The target is a LOB domain-containing protein from tomato (Solanum subgen. Lycopersicon).

Target sequence: MNDAGARGKCATCKYQRKRCQENCPLAQFFPSNKFEDFQNVSRLYKVSTIIEMLNTVADNEKMAKMVETLILEAKIRSENPVYGSIAIQNKLKLQIEETMKEIDLVRKTTDYFKEL

Starting nanobody, numbered sequentially along the chain: QVQLQESGGGLVQPGGSLRLSCAASGDSSTPDKMGWYRQAPGHQRELVAVKTIVGETSYTESVKGRFTISRDNARKMVYLQMNSLKPEDTAVYYCNAWIFVSSGGIDSNYQYWGQGTQVTVSS

Predicted complex (target, then binder):
Amino acid sequence: MNDAGARGKCATCKYQRKRCQENCPLAQFFPSNKFEDFQNVSRLYKVSTIIEMLNTVADNEKMAKMVETLILEAKIRSENPVYGSIAIQNKLKLQIEETMKEIDLVRKTTDYFKEL
Amino acid sequence: QVQLQESGGGLVQPGGSLRLSCAASGDSSTPDKMGWYRQAPGHQRELVAVKTIVGETSYTESVKGRFTISRDNARKMVYLQMNSLKPEDTAVYYCNAWIFVSSGGIDSNYQYWGQGTQVTVSS
């Protein structure tokens, strides 16, 4: 598949200065007009973490809600560095950590069985 | 580059069963998501079922209780067991996969589609 064409680079690909391919699944969640929102989110979370959080959610509506929540949290932190909701931030961090551990475990288990 | 190959489609009577299979081939990591979409003539392609690498599933309402998605992560396979088939299930079924690649400090998320397999439910 080639470049995104008329759609243009999504915010994630623009941020990473990479080509945005037609089959990029992030374009629906971080379109080009959400570049500032993505920059805010990326100050809190690595791009790889954002992608893996989205990839572990099966339902598109839940994915969209997750993105909305991430953008809102990042905006609050950006506008109010001292204020931020520490309880909400800690809860999200714990959820992300648990999700990343599950992904890592499944990948290691999958790699182990390939070698049997 | 990843290619998706579907199999298992065909003609079946109402109330019957079919099992669709899809293999992801190519030099890649295990897909983070794999699933099935379908498209009937004159309709938009719709999600049928999806299963993530951590086991979370989602089904469109009309197939809940009748269809079951499963995966073999080691072989990069996804399956759709379709029971109690109805004429309304007639469509081309497409395999879909999301593959995450992190290389050289660049994080990429790719989506791939199969060519589709026809499922026809008719008396």
């Amino acid at each position: 598949m080639n470049d995104a064409g008329a759609r243009g680079k999504c915010a994630t690909c623009k941020y990473q200065r990479k080509r945005c391919q037609e089959n990029c699944p992030l374009a629906q969640f971080f379109p080009s007009n959400k570049f500032e929102d993505f920059q805010n989110v990326s100050r809190l979370y690595k791009v790889s973490t954002i992608i893996e959080m989205l990839n572990t959610v099966a339902d598109n509506e839940k994915m969209a809600k997750m993105v909305e929540t991430l953008i809102l949290e990042a905006k609050i932190r950006s506008e109010n560095p001292v204020y931020g909701s520490i309880a909400i931030q800690n809860k999200l961090k714990l959820q992300i950590e648990e999700t990343m551990k599950e992904i890592d475990l499944v990948r290691k288990t999958t790699d182990y069985f390939k070698e049997l | 580059q990843v290619q998706l190959q579907e199999s298992g489609g065909g003609l079946v009577q109402p109330g019957g069963s079919l099992r669709l299979s899809c293999a992801a081939s190519g030099d890649s990591s295990t897909p983070d998501k794999m699933g099935w979409y379908r498209q009937a003539p004159g309709h938009q392609r719709e999600l049928v079922a999806v299963k993530t690498i951590v086991g979370e599933t989602s089904y469109t309402e009309s197939v809940k209780g009748r269809f079951t998605i499963s995966r073999d992560n080691a072989r990069k396979m996804v399956y759709l067991q379709m029971n109690s088939l109805k004429p309304e299930d007639t469509a081309v079924y497409y395999c879909n996969a999301w593959i995450f690649v992190s290389s050289g400090g660049i994080d990429s998320n790719y989506q791939y589609w199969g060519q589709g397999t026809q499922v026809t439910v008719s008396s």

Nothing here has been measured: both the structures and the effects on binding are computed predictions.

## Round 1: N109I

If N109I is introduced, the predicted verdict for binding is essentially no change. In the binder's CDR3, Asn109 packs against target Pro25, Leu26 and Ile51 and hydrogen-bonds to target Asn55. Isoleucine keeps the packing but cannot make that bond, and binder Gln111 also loses a hydrogen bond to target Asn23. A better hydrophobic match may offset these losses. The starting design stays.

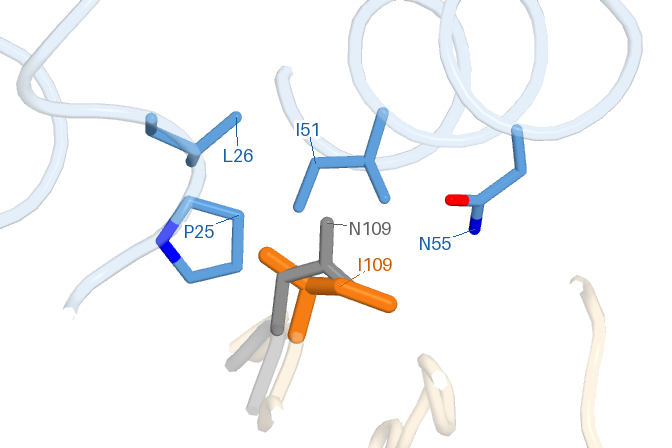
N109I beside target Pro25, Leu26, Ile51 and Asn55, with the old side chain gray, the new one orange and target residues blue. Throughout, dashed lines are the polar contacts of just the one model drawn; the discussion ignores those that don't recur across predictions.

## Round 2: T30Y, T52Q, S58M

For the T30Y, T52Q, S58M variant, we'd expect much weaker binding than for the starting design. In CDR1, Thr30 only grazes the target, but in CDR2, Thr52 rests on target Thr56, Val57 and Ala58, and Ser58 on target Ala58 and Asp59. The variant has no reliable docking geometry. Larger side chains may crowd this stretch, though no single mutation can be blamed.

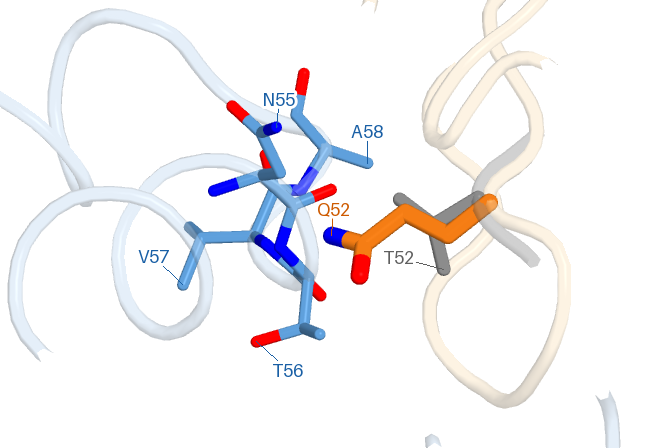
T52Q overlaid on the earlier pose, with target Asn55 through Ala58.

## Round 3: T52S

All told, the T52S variant is predicted to bind far more weakly. Serine keeps the hydroxyl of binder Thr52 but lacks its methyl group, and that is enough to leave the complex without a convincing pose. Threonine's branched shape probably matters for the fit against target Thr56, Val57 and Ala58.

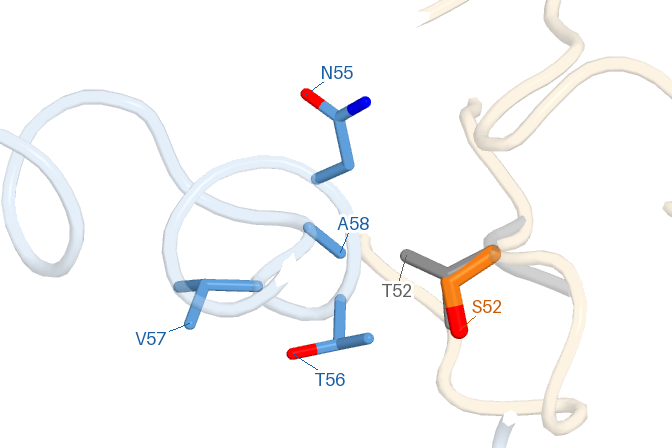
T52S overlaid on the earlier pose, with target Asn55 through Ala58.

## Round 4: W98G

What W98G produces, in the prediction, is much weaker binding. Trp98 in CDR3 lays its indole against target Pro25 and Met63, and with glycine there is no dependable pose. Removing the ring likely empties a hydrophobic contact and may loosen the base of the loop.

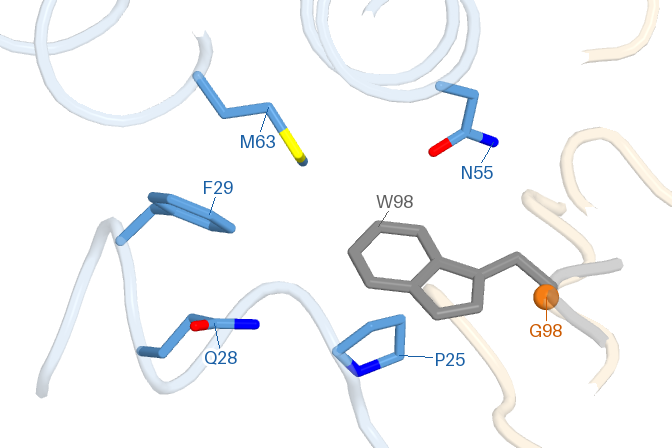
W98G overlaid on the earlier pose, with target Pro25, Gln28, Phe29, Asn55 and Met63.

## Round 5: S108N, Y110L, Y112F

When S108N, Y110L and Y112F are applied, predicted binding weakens sharply. Of these CDR3 residues, Ser108 and Tyr112 only brush the target, while Tyr110 packs on target Gln21. The variant finds no settled position. Losing the Tyr110 ring is one possible cause, and a change in loop shape is another.

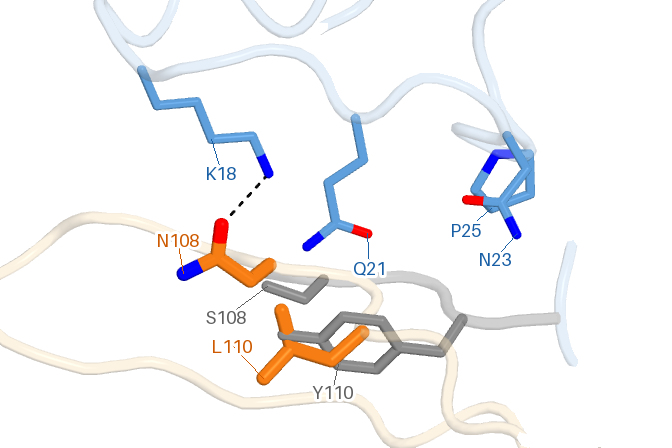
S108N and Y110L with target Lys18, Gln21, Asn23 and Pro25.

## Round 6: E56D, F100Y, Q111S

If E56D, F100Y and Q111S are introduced, the predicted verdict is improved binding. In CDR2, Glu56 forms a salt bridge with target Lys62; the shorter aspartate gives this up and hydrogen-bonds to the backbone of target Ala58. Binder Thr52 gains a bond to the backbone of target Thr56 as well.

In CDR3, Phe100 touches target Ser48, Ile51 and Glu52, whereas tyrosine keeps only Ile51. Ser111 stays on target Pro25 and retains one hydrogen bond to Asn23, but loses glutamine's backbone-to-backbone bond. A closer grip by CDR2 could explain the gain, though the mutations cannot be credited separately. All three carry forward.

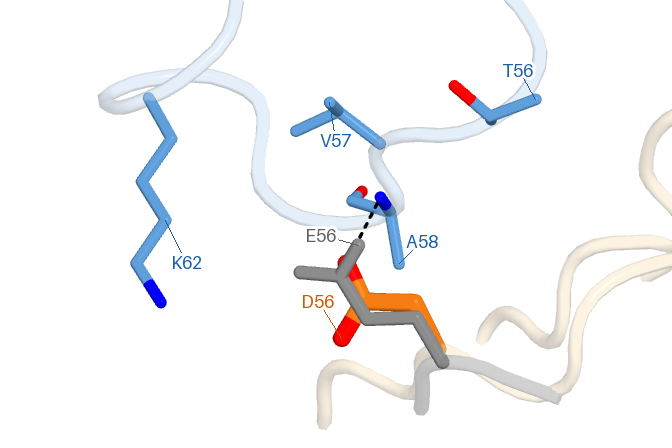
E56D with target Thr56, Val57, Ala58 and Lys62.

## Round 7: D56S, S58K, Y110G

For the D56S, S58K, Y110G variant, we'd expect binding far below that of the best design so far. The mutations replace binder Asp56, bonded to target Ala58, and Ser58, bonded to target Asp59, and strip the Tyr110 ring from target Met1 and Gln21. Lysine might in principle pair with Asp59, but no credible pose emerges. Disturbing both loops at once may be too much.

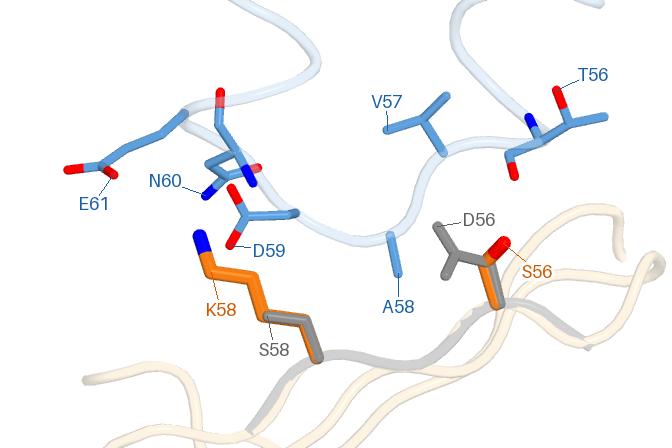
S58K and D56S overlaid on the earlier pose, with target Thr56 through Glu61.

## Round 8: S111E

All told, the S111E variant is predicted to bind more strongly. Binder Glu111 keeps serine's hydrogen bond to target Asn23 and its packing on Pro25, and restores the backbone-to-backbone bond with Asn23. No salt bridge appears, so the longer side chain may help mainly by seating the main chain. This becomes the best design so far.

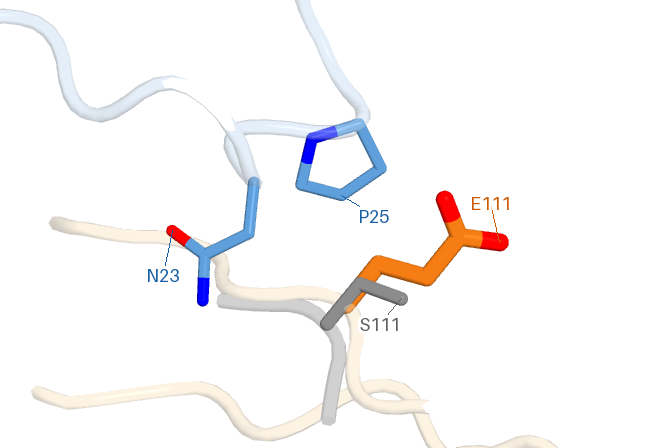
S111E with target Asn23 and Pro25.

## Round 9: G105P

What G105P produces is much weaker predicted binding. Gly105 in CDR3 hardly reaches target Gln16, and proline makes no lasting contact, yet the whole pose shifts. Binder Trp98 leaves target Pro25, and binder Asp32 and Lys33 lose hydrogen bonds to target Asn55 and Leu54. A new salt bridge from binder Asp56 to target Lys62 does not compensate. The loop may need a backbone conformation that glycine adopts easily.

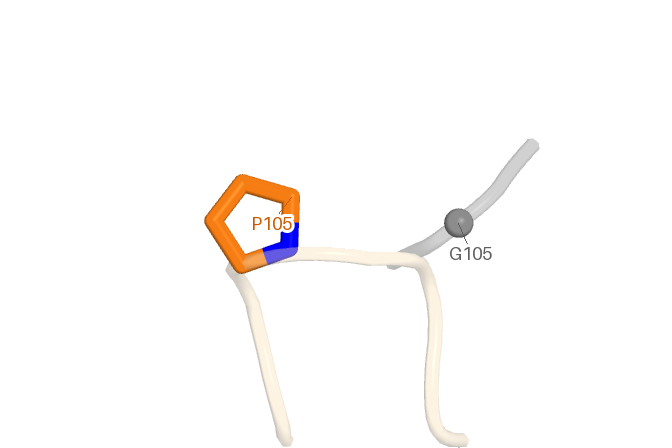
G105P, with the old binder overlaid on the new pose and no target residue near enough to draw.

## Round 10: Y100R, N109Q, Y110F

When Y100R, N109Q and Y110F are applied, modelled binding drops steeply. Binder Arg100 trades packing on target Ile51 for a salt bridge with Glu52. Gln109 loses asparagine's bond to target Asn55 and its close packing on Pro25 and Leu26, while Phe110 keeps target Gln21 but swaps Asn23 for Met1. Binder Trp98 also leaves target Met63. The ion pair seems a poor exchange for so much nonpolar contact.

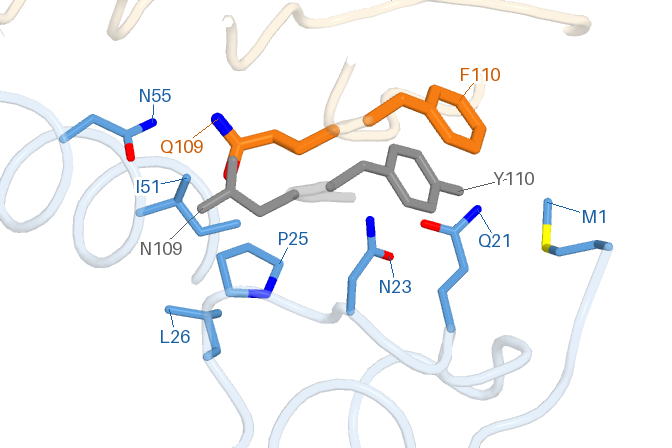
N109Q and Y110F with target Met1, Gln21, Asn23, Pro25, Leu26, Ile51 and Asn55.

## Round 11: D32N, D56E, N109L

If D32N, D56E and N109L are introduced, the predicted verdict is severe impairment. Asp32 in CDR1 and Asn109 in CDR3 both hydrogen-bond to target Asn55, and Asp56 bonds to the backbone of target Ala58. Changing all three leaves no trustworthy pose, so we cannot tell which is responsible.

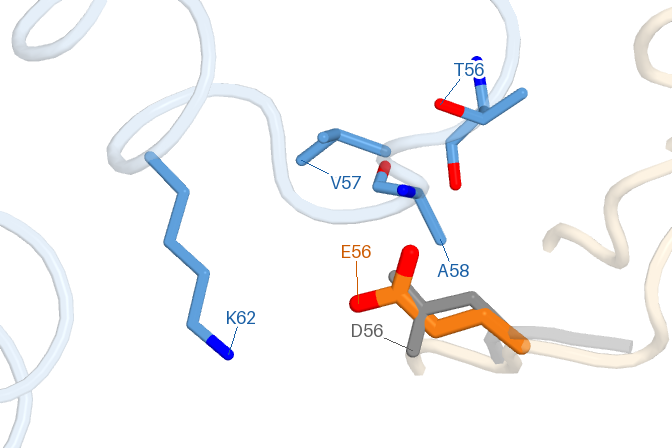
D56E overlaid on the earlier pose, with target Thr56, Val57, Ala58 and Lys62.

## Round 12: D32S, Y110E, E111R

For the D32S, Y110E, E111R variant, we'd expect much weaker binding than for the best design so far. Binder Ser32 still touches target Asn55, but without aspartate's hydrogen bond. Glu110 bonds to target Asn23 in place of tyrosine's packing on Gln21 and Asn23, and Arg111 loses all of glutamate's steady contacts. Releasing that backbone anchor plausibly contributes.

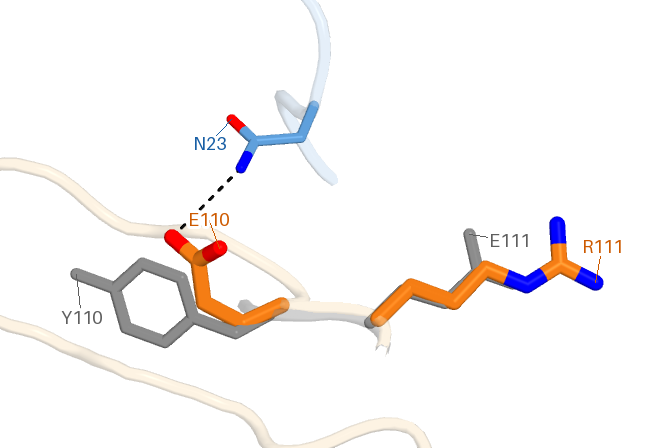
Y110E and E111R beside target Asn23, with the old binder overlaid on the new pose.

## Round 13: G105H

All told, the G105H variant is predicted to bind far more weakly. Where glycine skims target Gln16, histidine skims Lys18 and Arg19. The pose moves much as with proline, again costing the CDR1 bonds to target Asn55 and Leu54 and the packing of binder Trp98 on target Pro25. Two such different replacements behaving alike suggest that CDR3 depends on glycine's flexibility or small size.

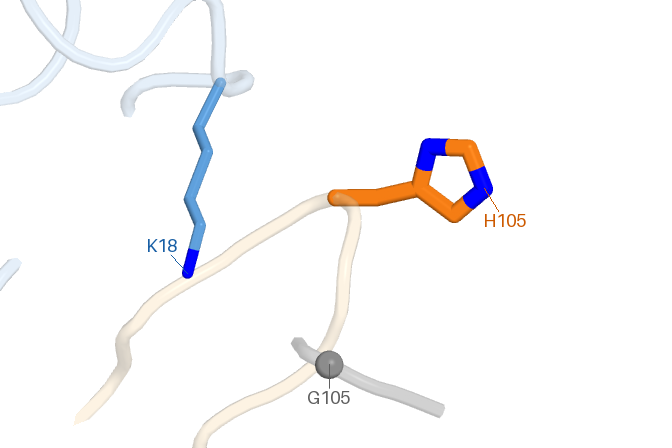
G105H beside target Lys18, with the old binder overlaid on the new pose.

## Round 14: D32K, V50F, E111Y

What D32K, V50F and E111Y produce is a large predicted loss of binding. They reverse the binder's charge beside target Asn55, put a ring where CDR2's Val50 meets target Ala58, and replace the glutamate at target Asn23 and Pro25. No well-defined complex results, and any of the three could be the cause.

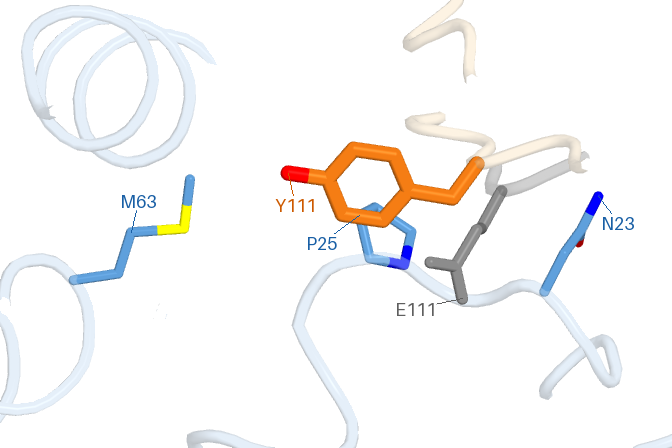
E111Y with target Asn23, Pro25 and Met63.

## Round 15: E111D

When E111D is applied, binding is expected to weaken. Aspartate keeps the charge but is one methylene shorter, and binder residue 111 loses its hold on target Asn23 and Pro25. Binder Trp98 also comes off target Met63. Charge alone is evidently insufficient, and since the still smaller serine keeps contact, length is not the whole story either. Aspartate may favor a different local backbone shape.

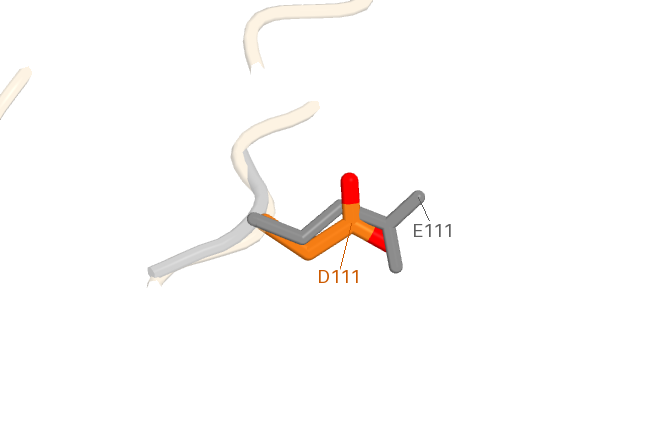
E111D, with the old binder overlaid on the new pose and no target residue near enough to draw.

## Round 16: N109L

If N109L is introduced, the predicted verdict is improved binding. Leucine gives up asparagine's hydrogen bond to target Asn55, keeps Pro25 and Leu26, and adds Ile51. Binder Trp98 now reaches target Phe29 too, although binder Thr52 loses its bond to target Thr56. Fuller hydrophobic packing probably outweighs the lost bonds.

Isoleucine touches the same three residues without benefit in round 1, so either leucine's shape or the intervening mutations may matter. The loss in round 11 now points to D32N, D56E or the combination. N109L is kept.

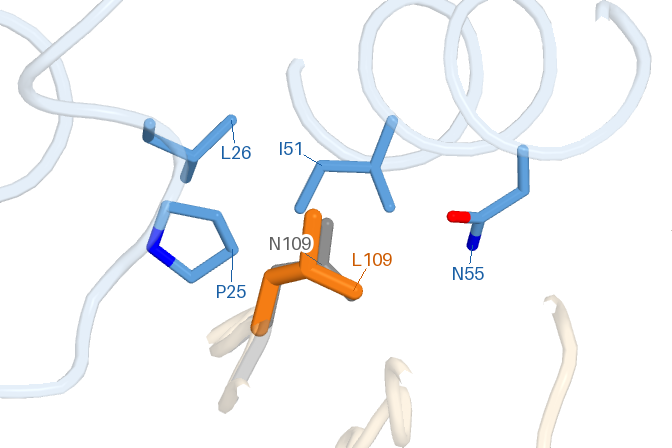
N109L with target Pro25, Leu26, Ile51 and Asn55.

## What this target wants

The best design overall carries E56D, F100Y, N109L and Q111E. It has a confidently modelled interface and is predicted to bind far better than the start.

Final sequence: QVQLQESGGGLVQPGGSLRLSCAASGDSSTPDKMGWYRQAPGHQRELVAVKTIVGDTSYTESVKGRFTISRDNARKMVYLQMNSLKPEDTAVYYCNAWIYVSSGGIDSLYEYWGQGTQVTVSS

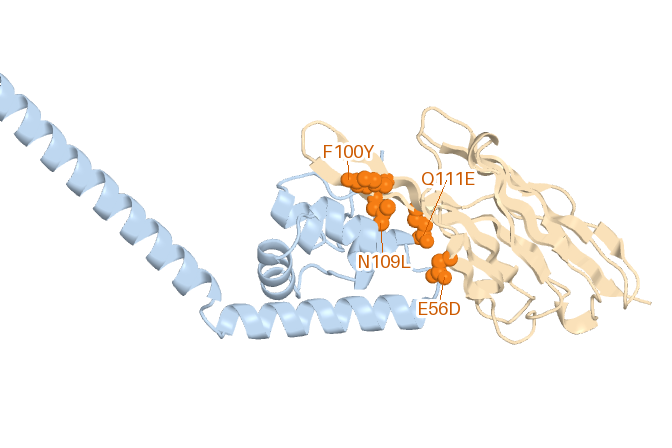
The final complex, with the target pale blue, the binder pale orange and the side chains that differ from the start as orange spheres.

The predictions favor hydrophobic CDR3 side chains against the target's helices: Trp98 on Pro25, Phe29 and Met63, Leu109 on Pro25, Leu26 and Ile51, and an aromatic residue at 100 on Ile51. Binder Glu111 is preferred for holding the backbone against target Asn23, and Gly105 is best left alone despite its minimal contact.

Along target Leu54 to Asp59, they favor close packing and hydrogen bonds to the backbone, supplied by binder Lys33, Thr52 and Asp56. Binder Asp32, Val50, Ser58 and Tyr110 are also worth keeping, although their replacements come only in groups.

Avoid trimming binder Thr52 or Trp98, putting proline or histidine at 105, or shortening Glu111 to aspartate. Salt bridges to target Lys62 or Glu52 are not worth pursuing at the expense of fit, since several variants gain one and are still predicted to bind more weakly.